How do you bind a surface that is half greasy and half polar? This site on a SLAP domain-containing protein from Facklamia has exposed aromatic and aliphatic side chains on its strands, with charged groups among them and loops carrying asparagine and serine alongside. An antibody Fv has to cover the nonpolar part without leaving polar groups buried and unpaired. All structures and outcomes here are computed predictions, and none has been tested experimentally.

Target: MALQLVSKRLNIKEPNDPAASFVIERLLVPDAIEQISFAFIPYQEAYVIDSFIVYDSNYNVRVDIQNICGSRKIILSRDKLASSTGTRVGPIPAGEWIVVFKLALPKPNWEWLIEYEVQAQPLITSQMSQ

Starting Fv: VH: DVQLQESGPSLVKPSQTLSLTCSVTGDSKTSESMSWIRKFPGNRLEYMGYVEEEDETYYNPSLKSRISITRDTSKNQYYLDLNSVTTEDTATYYCANANQQYWGQGTLVTVSA VL: DIVLTQSPATLSVTPGNSVSLSCRASQSIWFHLHWYQQKSHESPRLLIKFAELKVSGIPSRFSGSGSGTDFTLSINSVETEDFGMYFCQQFFSNPQTFGGGTKLEIK

Structure prediction before any mutation:
């Protein structure tokens, strides 16, 4: 059964300062996780995130994907076969992860409204052994 | 909370090997990676290197042939060896975890004849 | 190596006033910058990570901003406990490097 870590609307709009083109958020990841999925569901089709980068609690880059647009789901798993392209397979450490969106704005004063969901799948073995 | 503590000699003679230990206590969920950083007289900080899971290492090229960073996971200890020291290696040595939120208290090592 | 230039080297301030400390990188490091405080005889204390994220337990008077090459640590209404050294650190590329520091001292 999946755990909902984040469910919110991102209001991505042109920053007042061009140097402030990054949105940086915390993500708290619990213990004993098999995989994490990141989902983007736009209210409108005309959005682009230049880069989506995820750092785990040890600051290893686990997701580095360019030019996200449209409906997108990205899976980071301990299992290589379940993992999306642009992810680094491996253990999923608990703790504070850092999620970064590098924004690409096609026009001045443009905004994007995107449903952003992060879900975690617990380890089945860890659930049984606990 | 995680606590880090450096230990080792405070005085080392030139040409010897400086050997330090970083001991980790407390909640072990923060990281299995450890960095070594030193602070010279005059407040200059230098990143020396790290060891991470599966004994992967990185060493600052400025130290490349002289440095070795290792670990013993059964003891929760991390080790720094710096060979062929000179007086220029006099500094306060710190260990810090991967996200550098936790630092040891630092240990001053003086290299002097 | 990426060089971080901190300015000013020394900043004298009367408690209650606000200050800004600068860190400039020799090339773009995006947001890969940490800010530390170090008081005499203490270990570095991480204040701000990823250029702008305040570490848990750090007073609200501290804030970080900037990206690319120009970064700022701001301290609103400096308190007597804030005096000491401040360092920036980049973790964009190895070797990680530190700035030369800014000493914040009482005016």
């Amino acid at each position: 059964m999946a755990l909902q870590l984040v469910s919110k609307r991102l209001n991505i709009k042109e920053p007042n300062d061009p140097a402030a083109s990054f949105v940086i958020e915390r993500l708290l990841v619990p213990d004993a996780i098999e995989q994490i999925s990141f989902a983007f569901i736009p209210y409108q089709e005309a959005y682009v995130i230049d880069s989506f980068i995820v750092y785990d609690s040890n600051y290893n880059v686990r997701v580095d994907i360019q030019n996200i647009c449209g409906s997108r789901k990205i899976i980071l798993s301990r299992d290589k076969l379940a993992s999306s392209t642009g992810t680094r397979v491996g253990p999923i450490p608990a703790g504070e992860w850092i999620v970064v969106f590098k924004l690409a704005l096609p026009k001045p004063n443009w905004e994007w409204l995107i449903e952003y969901e992060v879900q975690a799948q617990p380890l089945i073995t860890s659930q049984m052994s606990q | 909370d995680v606590q880090l503590q450096e230990s080792g000699p405070s005085l080392v003679k030139p040409s010897q090997t400086l050997s330090l230990t970083c001991s980790v206590t407390g909640d072990s969920k923060t990281s299995e990676s450890m960095s070594w950083i030193r602070k010279f007289p005059g407040n200059r900080l230098e990143y020396m290197g790290y060891v991470e899971e599966e004994d992967e290492t990185y060493y600052n090229p400025s130290l490349k042939s002289r440095i070795s960073i290792t670990r013993d996971t059964s003891k929760n200890q991390y080790y720094l060896d710096l060979n062929s020291v000179t007086t220029e290696d006099t500094a306060t040595y710190y260990c810090a975890n991967a996200n550098q939120q936790y630092w040891g208290q630092g240990t001053l090592v003086t290299v002097s004849a | 190596d990426i060089v971080l230039t901190q300015s000013p080297a020394t900043l004298s301030v009367t408690p209650g006033n606000s200050v800004s400390l600068s860190c400039r990188a020799s090339q773009s490091i995006w947001f890969h910058l940490h800010w530390y405080q170090q008081k005499s005889h203490e270990s570095p204390r991480l204040l701000i990570k990823f250029a702008e994220l305040k570490v848990s337990g750090i007073p609200s008077r501290f804030s970080g901003s900037g990206s690319g090459t120009d970064f700022t640590l701001s301290i609103n209404s400096v308190e007597t406990e804030d005096f000491g050294m401040y360092f920036c650190q980049q973790f964009f590329s190895n070797p990680q490097t530190f700035g030369g520091g800014t000493k914040l001292e009482i005016k």

Binder residues are marked HC (heavy chain) or LC (light chain), and unmarked residues belong to the target. Numbering runs sequentially along each chain. Each variant is compared with the parent sequence, meaning the best design so far.

The first variant combines HC Glu52Lys in CDR-H2 with LC Trp30Asp and LC His32Arg in CDR-L1. HC Glu52 grazes Asn60, LC Trp30 lies against Phe22, Ile53 and Lys102, and LC His32 packs against and hydrogen bonds to Tyr55. The result is a better predicted binder and becomes the parent sequence. HC Lys52 hydrogen bonds to Asn60, LC Arg32 keeps the bond to Tyr55, and LC Asp30 touches only Phe22, while LC Phe31 picks up Ile53. The new polar contact may help, and the tryptophan's bulk appears dispensable.

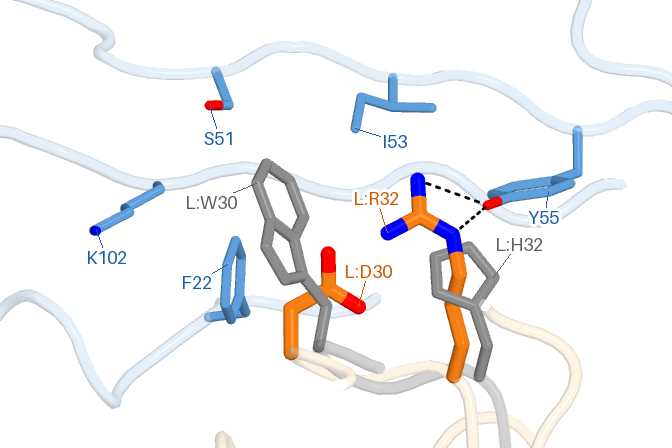
LC Trp30Asp and LC His32Arg near Phe22, Ile53, Tyr55 and Lys102, with old side chains gray, new ones orange and target residues blue. Here and below, any dashes link polar atoms that lie close in one sampled model; the text counts only contacts that most of the models share.

Next come HC Ala98Tyr, LC His34Tyr and LC Phe50Ser. HC Ala98, in CDR-H3, rests on Asn58, LC His34 brushes Tyr59, and LC Phe50, in CDR-L2, sits against Ile24, Tyr55, Tyr59 and Ile98. The calculation strongly disfavors this variant, and no reliable complex emerges. Serine cannot cover a nonpolar patch as a phenyl ring does, though either new tyrosine could also crowd the interface.

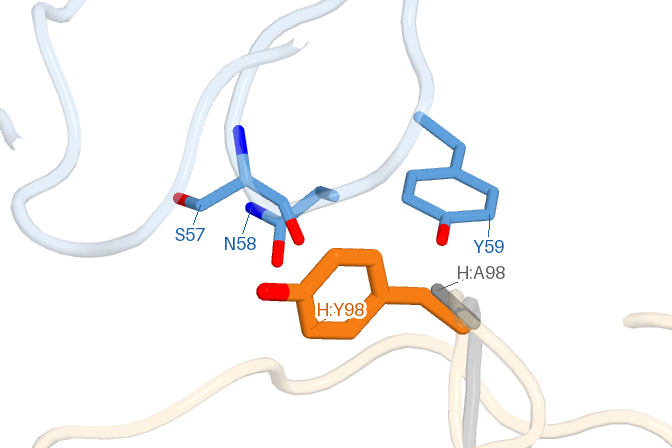
HC Ala98Tyr, overlaid on the parent's pose, with Ser57, Asn58 and Tyr59.

HC Ala98Lys changes the same Asn58 contact, alongside LC Glu52Phe, where the glutamate leans on Ile24. This pair is predicted to bind worse. HC Lys98 keeps Asn58 and adds a hydrogen bond to Asn60. LC Phe52 still meets Ile24, but LC Phe50 loses it, so the added ring may disturb existing packing.

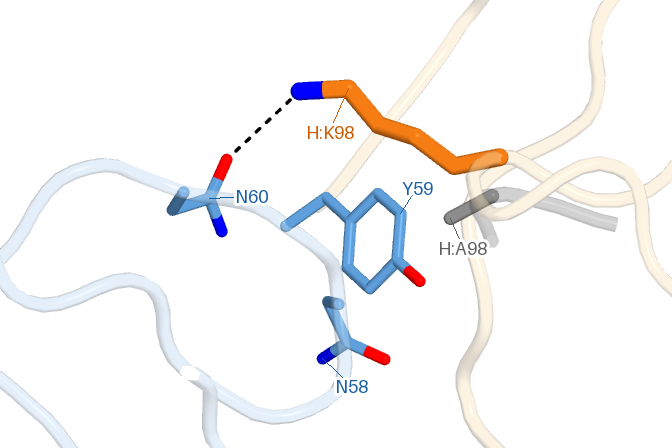
HC Ala98Lys beside Asn58, Tyr59 and Asn60.

HC Glu32His replaces a CDR-H1 hydrogen bond partner of Asn58, and LC Leu53Val shortens a CDR-L2 side chain touching Ile24, Arg26 and Ile98. The predicted effect is negative. The histidine finds no stable partner, and the valine retains only Arg26. Leucine's extra reach is probably needed to cover the isoleucines.

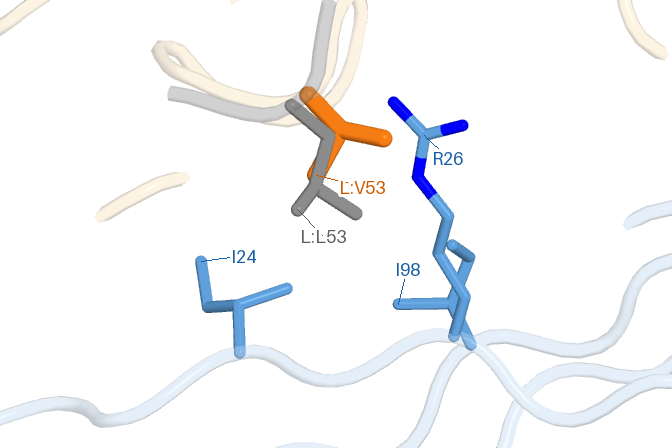
LC Leu53Val with Ile24, Arg26 and Ile98.

Another variant pairs HC Ala98Val, next to Asn58, with LC Lys49Gly, at a framework lysine that forms a salt bridge with Glu96. It is expected to hurt badly, and its binding mode is uncertain. Glycine cannot supply the salt bridge and may leave a gap, although a contribution from the branched valine cannot be excluded.

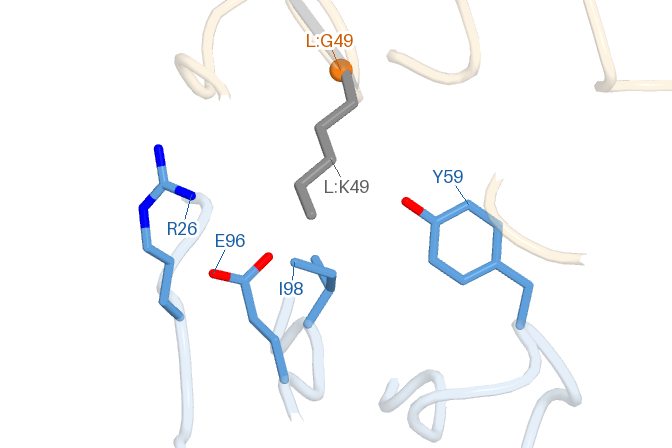
LC Lys49Gly, overlaid on the parent's pose, with Arg26, Tyr59, Glu96 and Ile98.

HC Glu32Asn, HC Ser33Asp and HC Ala98Lys then arrive together. In the parent sequence, HC Glu32 hydrogen bonds to Asn58, HC Ala98 packs against it, and HC Ser33 has no consistent contact. The calculation favors this combination, which is carried forward. HC Asn32 gives up its predecessor's bond, but HC Asp33 settles against Asn58 and HC Lys98 bonds to the Asn58 backbone and to Asn60. Further hydrogen bonds link HC Ser31 to Asn58, HC Asn99 to the Ser57 backbone, and LC Lys49 to Tyr59. This richer network plausibly explains the gain, and the lysine's success here casts suspicion on its earlier companion, LC Glu52Phe.

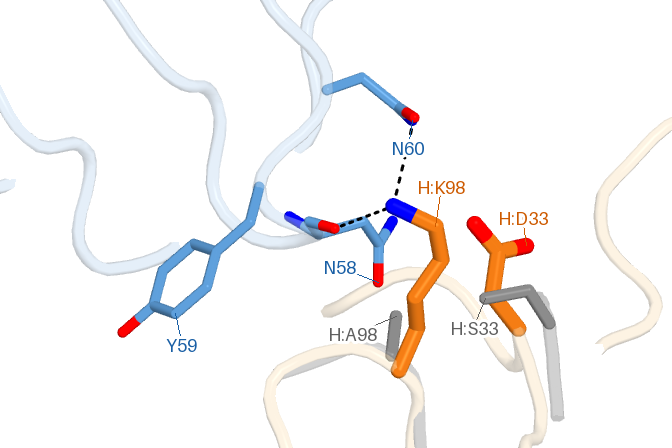
HC Ala98Lys and HC Ser33Asp beside Asn58, Tyr59 and Asn60.

Now take HC Lys98Arg, LC Phe31Tyr and LC Arg32Gly. The lysine bonds to Asn58 and Asn60, the phenylalanine nestles among Phe22, Ile24, Ile53, Tyr55 and Val100, and the arginine bonds to Tyr55. This is a much poorer predicted binder, with no trustworthy placement on the target. Tyrosine could push a hydroxyl into nonpolar surroundings, and glycine has no side chain to offer Tyr55, but the causes cannot be separated.

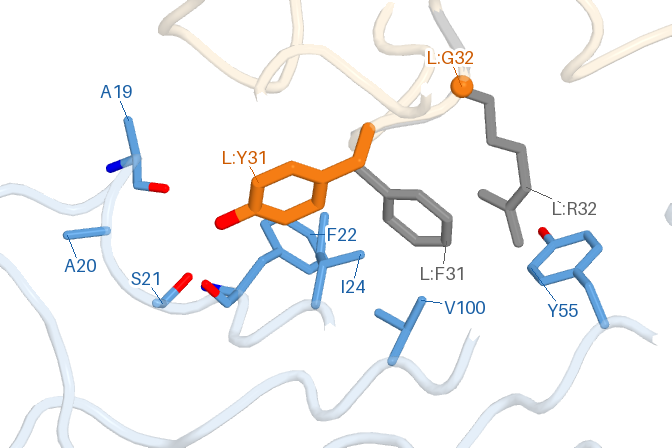
LC Phe31Tyr and LC Arg32Gly, overlaid on the parent's pose, with Phe22, Ile24, Tyr55 and Val100.

LC Phe50Trp enlarges the ring lying on Ile24, Tyr55, Tyr59 and Ile98. It comes with HC Thr30Ile, at a residue skimming Ser57, Ala94 and Gly95, and LC Val55Pro, at one skimming Arg26. The predicted effect is strongly negative. The tryptophan hydrogen bonds to Tyr59 but loses Ile24, HC Ile30 has no steady partner, and the proline stays marginal. Although LC Arg32 and LC Phe91 gain packing against the target's tyrosines, HC Ser31, HC Asp33 and HC Lys52 lose their contacts with Asn58 or Asn60. The larger ring may shift the Fv at the heavy chain's expense.

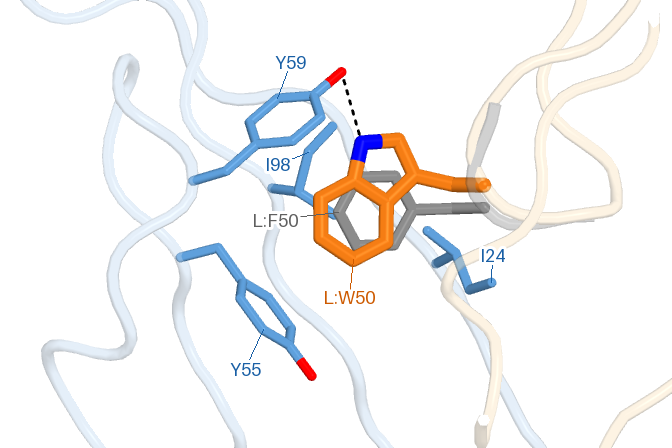
LC Phe50Trp with Ile24, Tyr55, Tyr59 and Ile98.

HC Asn99Ile alters a CDR-H3 residue that bonds to the Ser57 backbone and packs against Tyr59. With it come LC Asp30Gly, beside Phe22, and LC Phe31Ile, in the nonpolar cluster around Ile24 and Val100. The variant is predicted to bind far worse, and no dependable arrangement is found. Isoleucine presumably replaces neither the amide's hydrogen bond nor the ring's flat face.

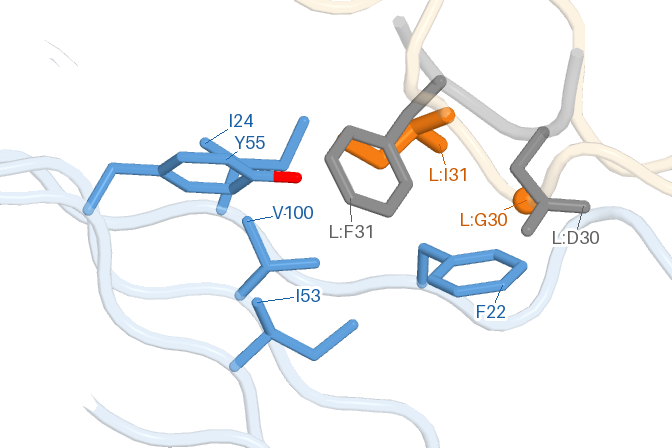
LC Phe31Ile and LC Asp30Gly near Phe22, Ile24, Ile53, Tyr55 and Val100.

HC Asn99Phe revisits that contact with Ser57 and Tyr59, together with LC His34Tyr at the edge of Tyr59. These substitutions are heavily disfavored by the calculation. HC Phe99 keeps Tyr59 but loses the backbone bond, and LC Tyr34 makes no lasting contact. HC Ser31, HC Asp33 and HC Lys52 again let go of Asn58 or Asn60, suggesting that the polar network tolerates added bulk poorly here.

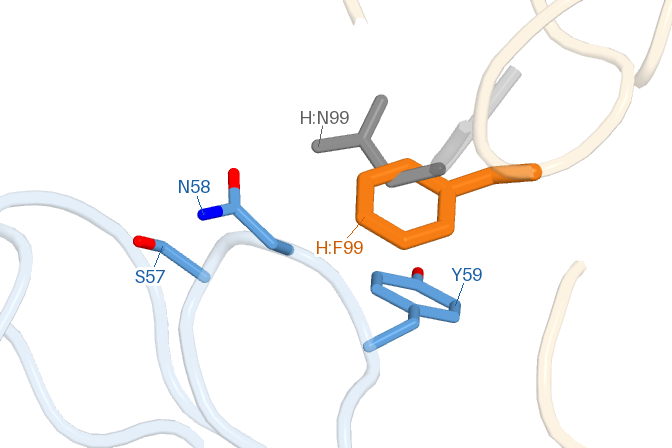
HC Asn99Phe beside Ser57, Asn58 and Tyr59.

HC Ser31Gly, LC Asp30Glu and LC Arg32Trp change residues that respectively bond to Asn58, touch Phe22 and bond to Tyr55. The set is expected to hurt greatly, and the model cannot place the Fv with confidence. The serine hydroxyl is gone, and a rigid indole may not fit where histidine and arginine both reach Tyr55.

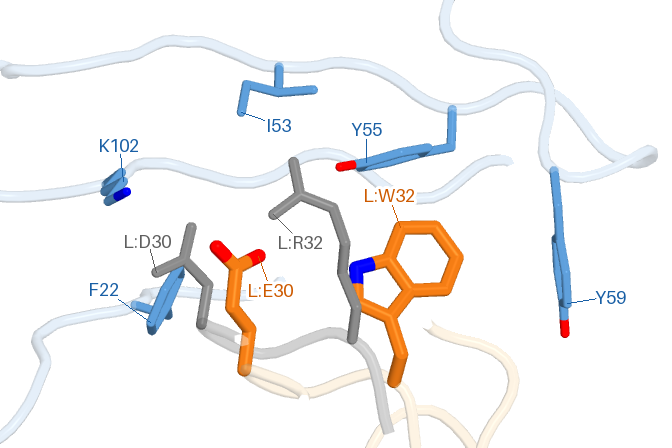
LC Arg32Trp and LC Asp30Glu near Phe22, Ile53, Tyr55, Tyr59 and Lys102.

LC Glu52Phe returns at the Ile24 contact, with HC Lys29Ile and HC Glu56Asp. HC Lys29 only grazes Asp31 and Ala94, and HC Glu56 has no regular partner. The outcome is a poorer predicted binder. Neither new HC residue engages the target. LC Phe52 adds Asn16, but LC Ser67 loses its hydrogen bond to the Ala19 backbone, so the extra packing may come at a cost.

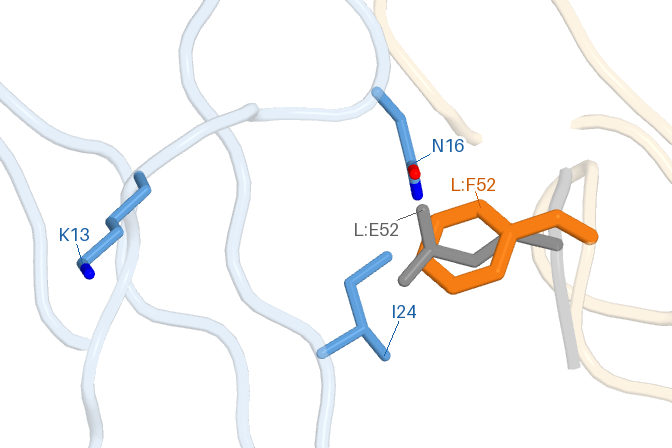
LC Glu52Phe with Lys13, Asn16 and Ile24.

HC Met34Tyr changes a CDR-H1 residue with no steady target contact, while LC Lys54Thr changes a CDR-L2 residue whose backbone bonds to Arg26. The predicted effect is positive, making this the new parent sequence. LC Thr54 keeps the backbone bond and adds another hydrogen bond to Arg26, and swapping a cation for a hydroxyl should suit an arginine neighbor. HC Tyr34 stays out of contact but might influence its loop, since the HC Asn32 backbone now bonds to Asn58. The gain comes despite LC Lys49 sitting close to the like-charged Arg26 and LC Ser67 slipping off Ala19.

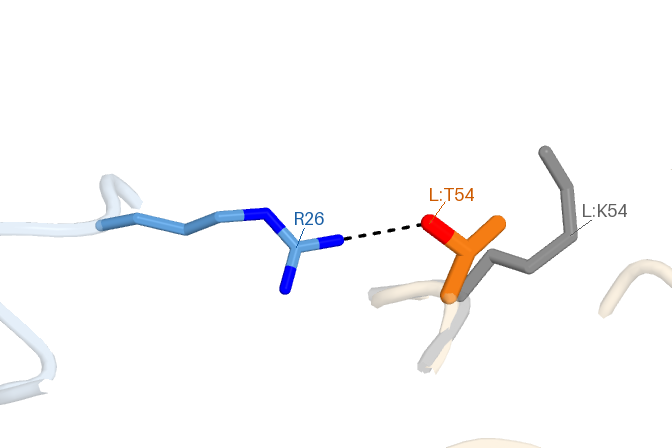
LC Lys54Thr beside Arg26.

In this parent sequence HC Lys29 forms a salt bridge with Asp31. HC Lys29Val is tried with LC Glu52Phe, again at Ile24, and the pair is predicted to bind worse. The valine loses Asp31. The ring reaches Asn16 and Asp17 as well as Ile24, but the HC Asn32 bond to Asn58 and the added LC Thr54 bond to Arg26 disappear. Peripheral packing seems poor compensation for these polar contacts.

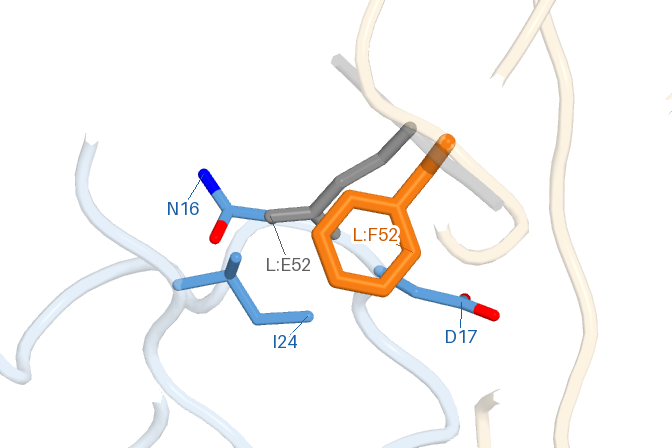
LC Glu52Phe with Asn16, Asp17 and Ile24.

The same HC Lys29Val and LC Glu52Phe are next joined by HC Glu56Asp, where the glutamate now pairs with Arg88. This too is disfavored by the calculation. Aspartate preserves that salt bridge, and the ring touches only Ile24. The Asp31 salt bridge is lost, HC Thr30 leaves Ala94, and HC Asn32 and HC Asn99 lose contacts with Asn58. The shared substitutions are likelier causes than the shorter acid.

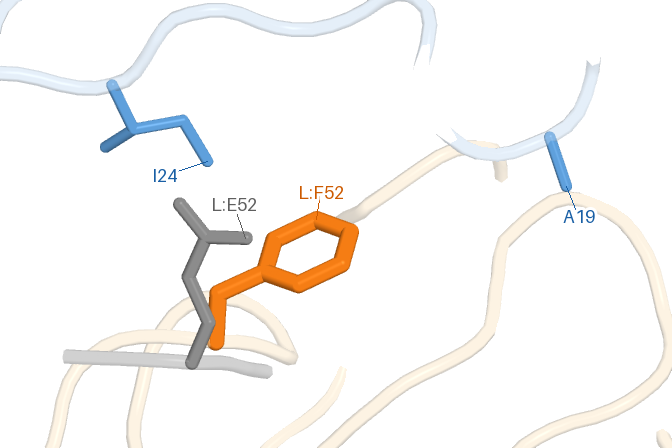
LC Glu52Phe with Ala19 and Ile24.

HC Ser31Lys, at a serine that now just brushes Asn58, accompanies LC Glu52Phe at Ile24. The combination is expected to hurt. The HC Lys31 backbone bonds to Asn58, but HC Asn32 loses its own bond there. LC Phe52 keeps Ile24 while LC Phe50 loses it, so contacts appear to be traded rather than gained.

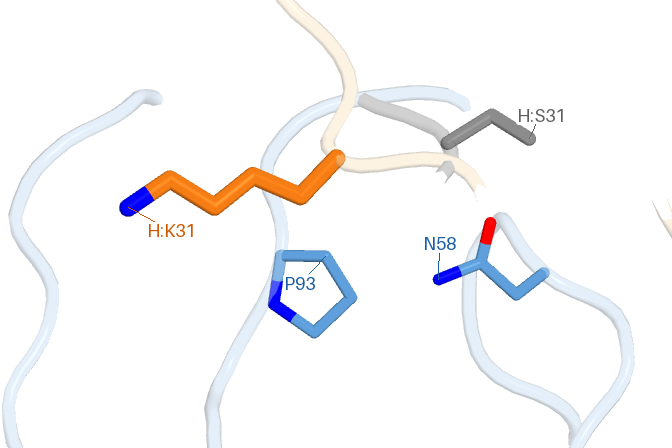
HC Ser31Lys near Asn58 and Pro93.

The best design overall carries HC Glu32Asn, Ser33Asp, Met34Tyr, Glu52Lys and Ala98Lys, plus LC Trp30Asp, His32Arg and Lys54Thr. It is a far better predicted binder than the starting Fv, with a confidently modelled interface.

Final Fv: VH: DVQLQESGPSLVKPSQTLSLTCSVTGDSKTSNDYSWIRKFPGNRLEYMGYVKEEDETYYNPSLKSRISITRDTSKNQYYLDLNSVTTEDTATYYCANKNQQYWGQGTLVTVSA VL: DIVLTQSPATLSVTPGNSVSLSCRASQSIDFRLHWYQQKSHESPRLLIKFAELTVSGIPSRFSGSGSGTDFTLSINSVETEDFGMYFCQQFFSNPQTFGGGTKLEIK

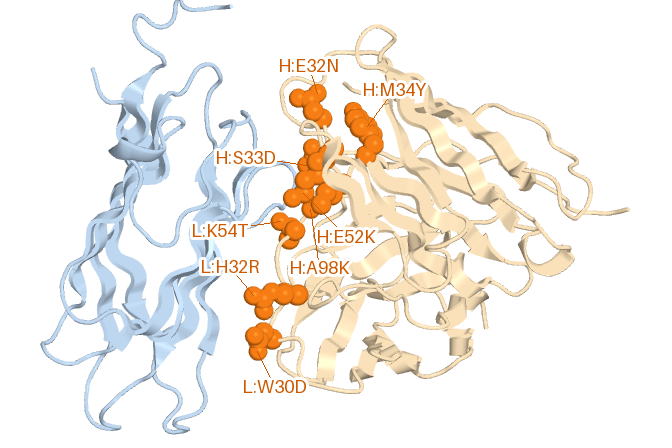
The final complex, with the target pale blue, the binder pale orange and side chains that differ from the start as orange spheres.

Since substitutions always come in groups, the lessons for individual positions are inferences. On the strands, the predictions favor nonpolar side chains of the right size: LC Phe31 and LC Phe50 over the patch around Ile24 and Tyr55, and LC Leu53 reaching Ile98. Around them, they favor LC Arg32 bonding to Tyr55, LC Lys49 pairing with Glu96, and a small hydroxyl residue, LC Thr54, beside Arg26.

At the loop from Ser57 to Asn60, the predictions favor polar partners: HC Lys52, HC Lys98 and HC Asp33 around Asn60, and the HC Asn99 amide at the Ser57 backbone. HC Lys29 and an acid at HC position 56 complement Asp31 and Arg88. They argue against replacing either central phenylalanine, making HC position 99 hydrophobic, or putting glycine where a side chain supplies a hydrogen bond or salt bridge. LC Glu52Phe is also best avoided, as every variant carrying it is predicted to bind worse than its parent sequence.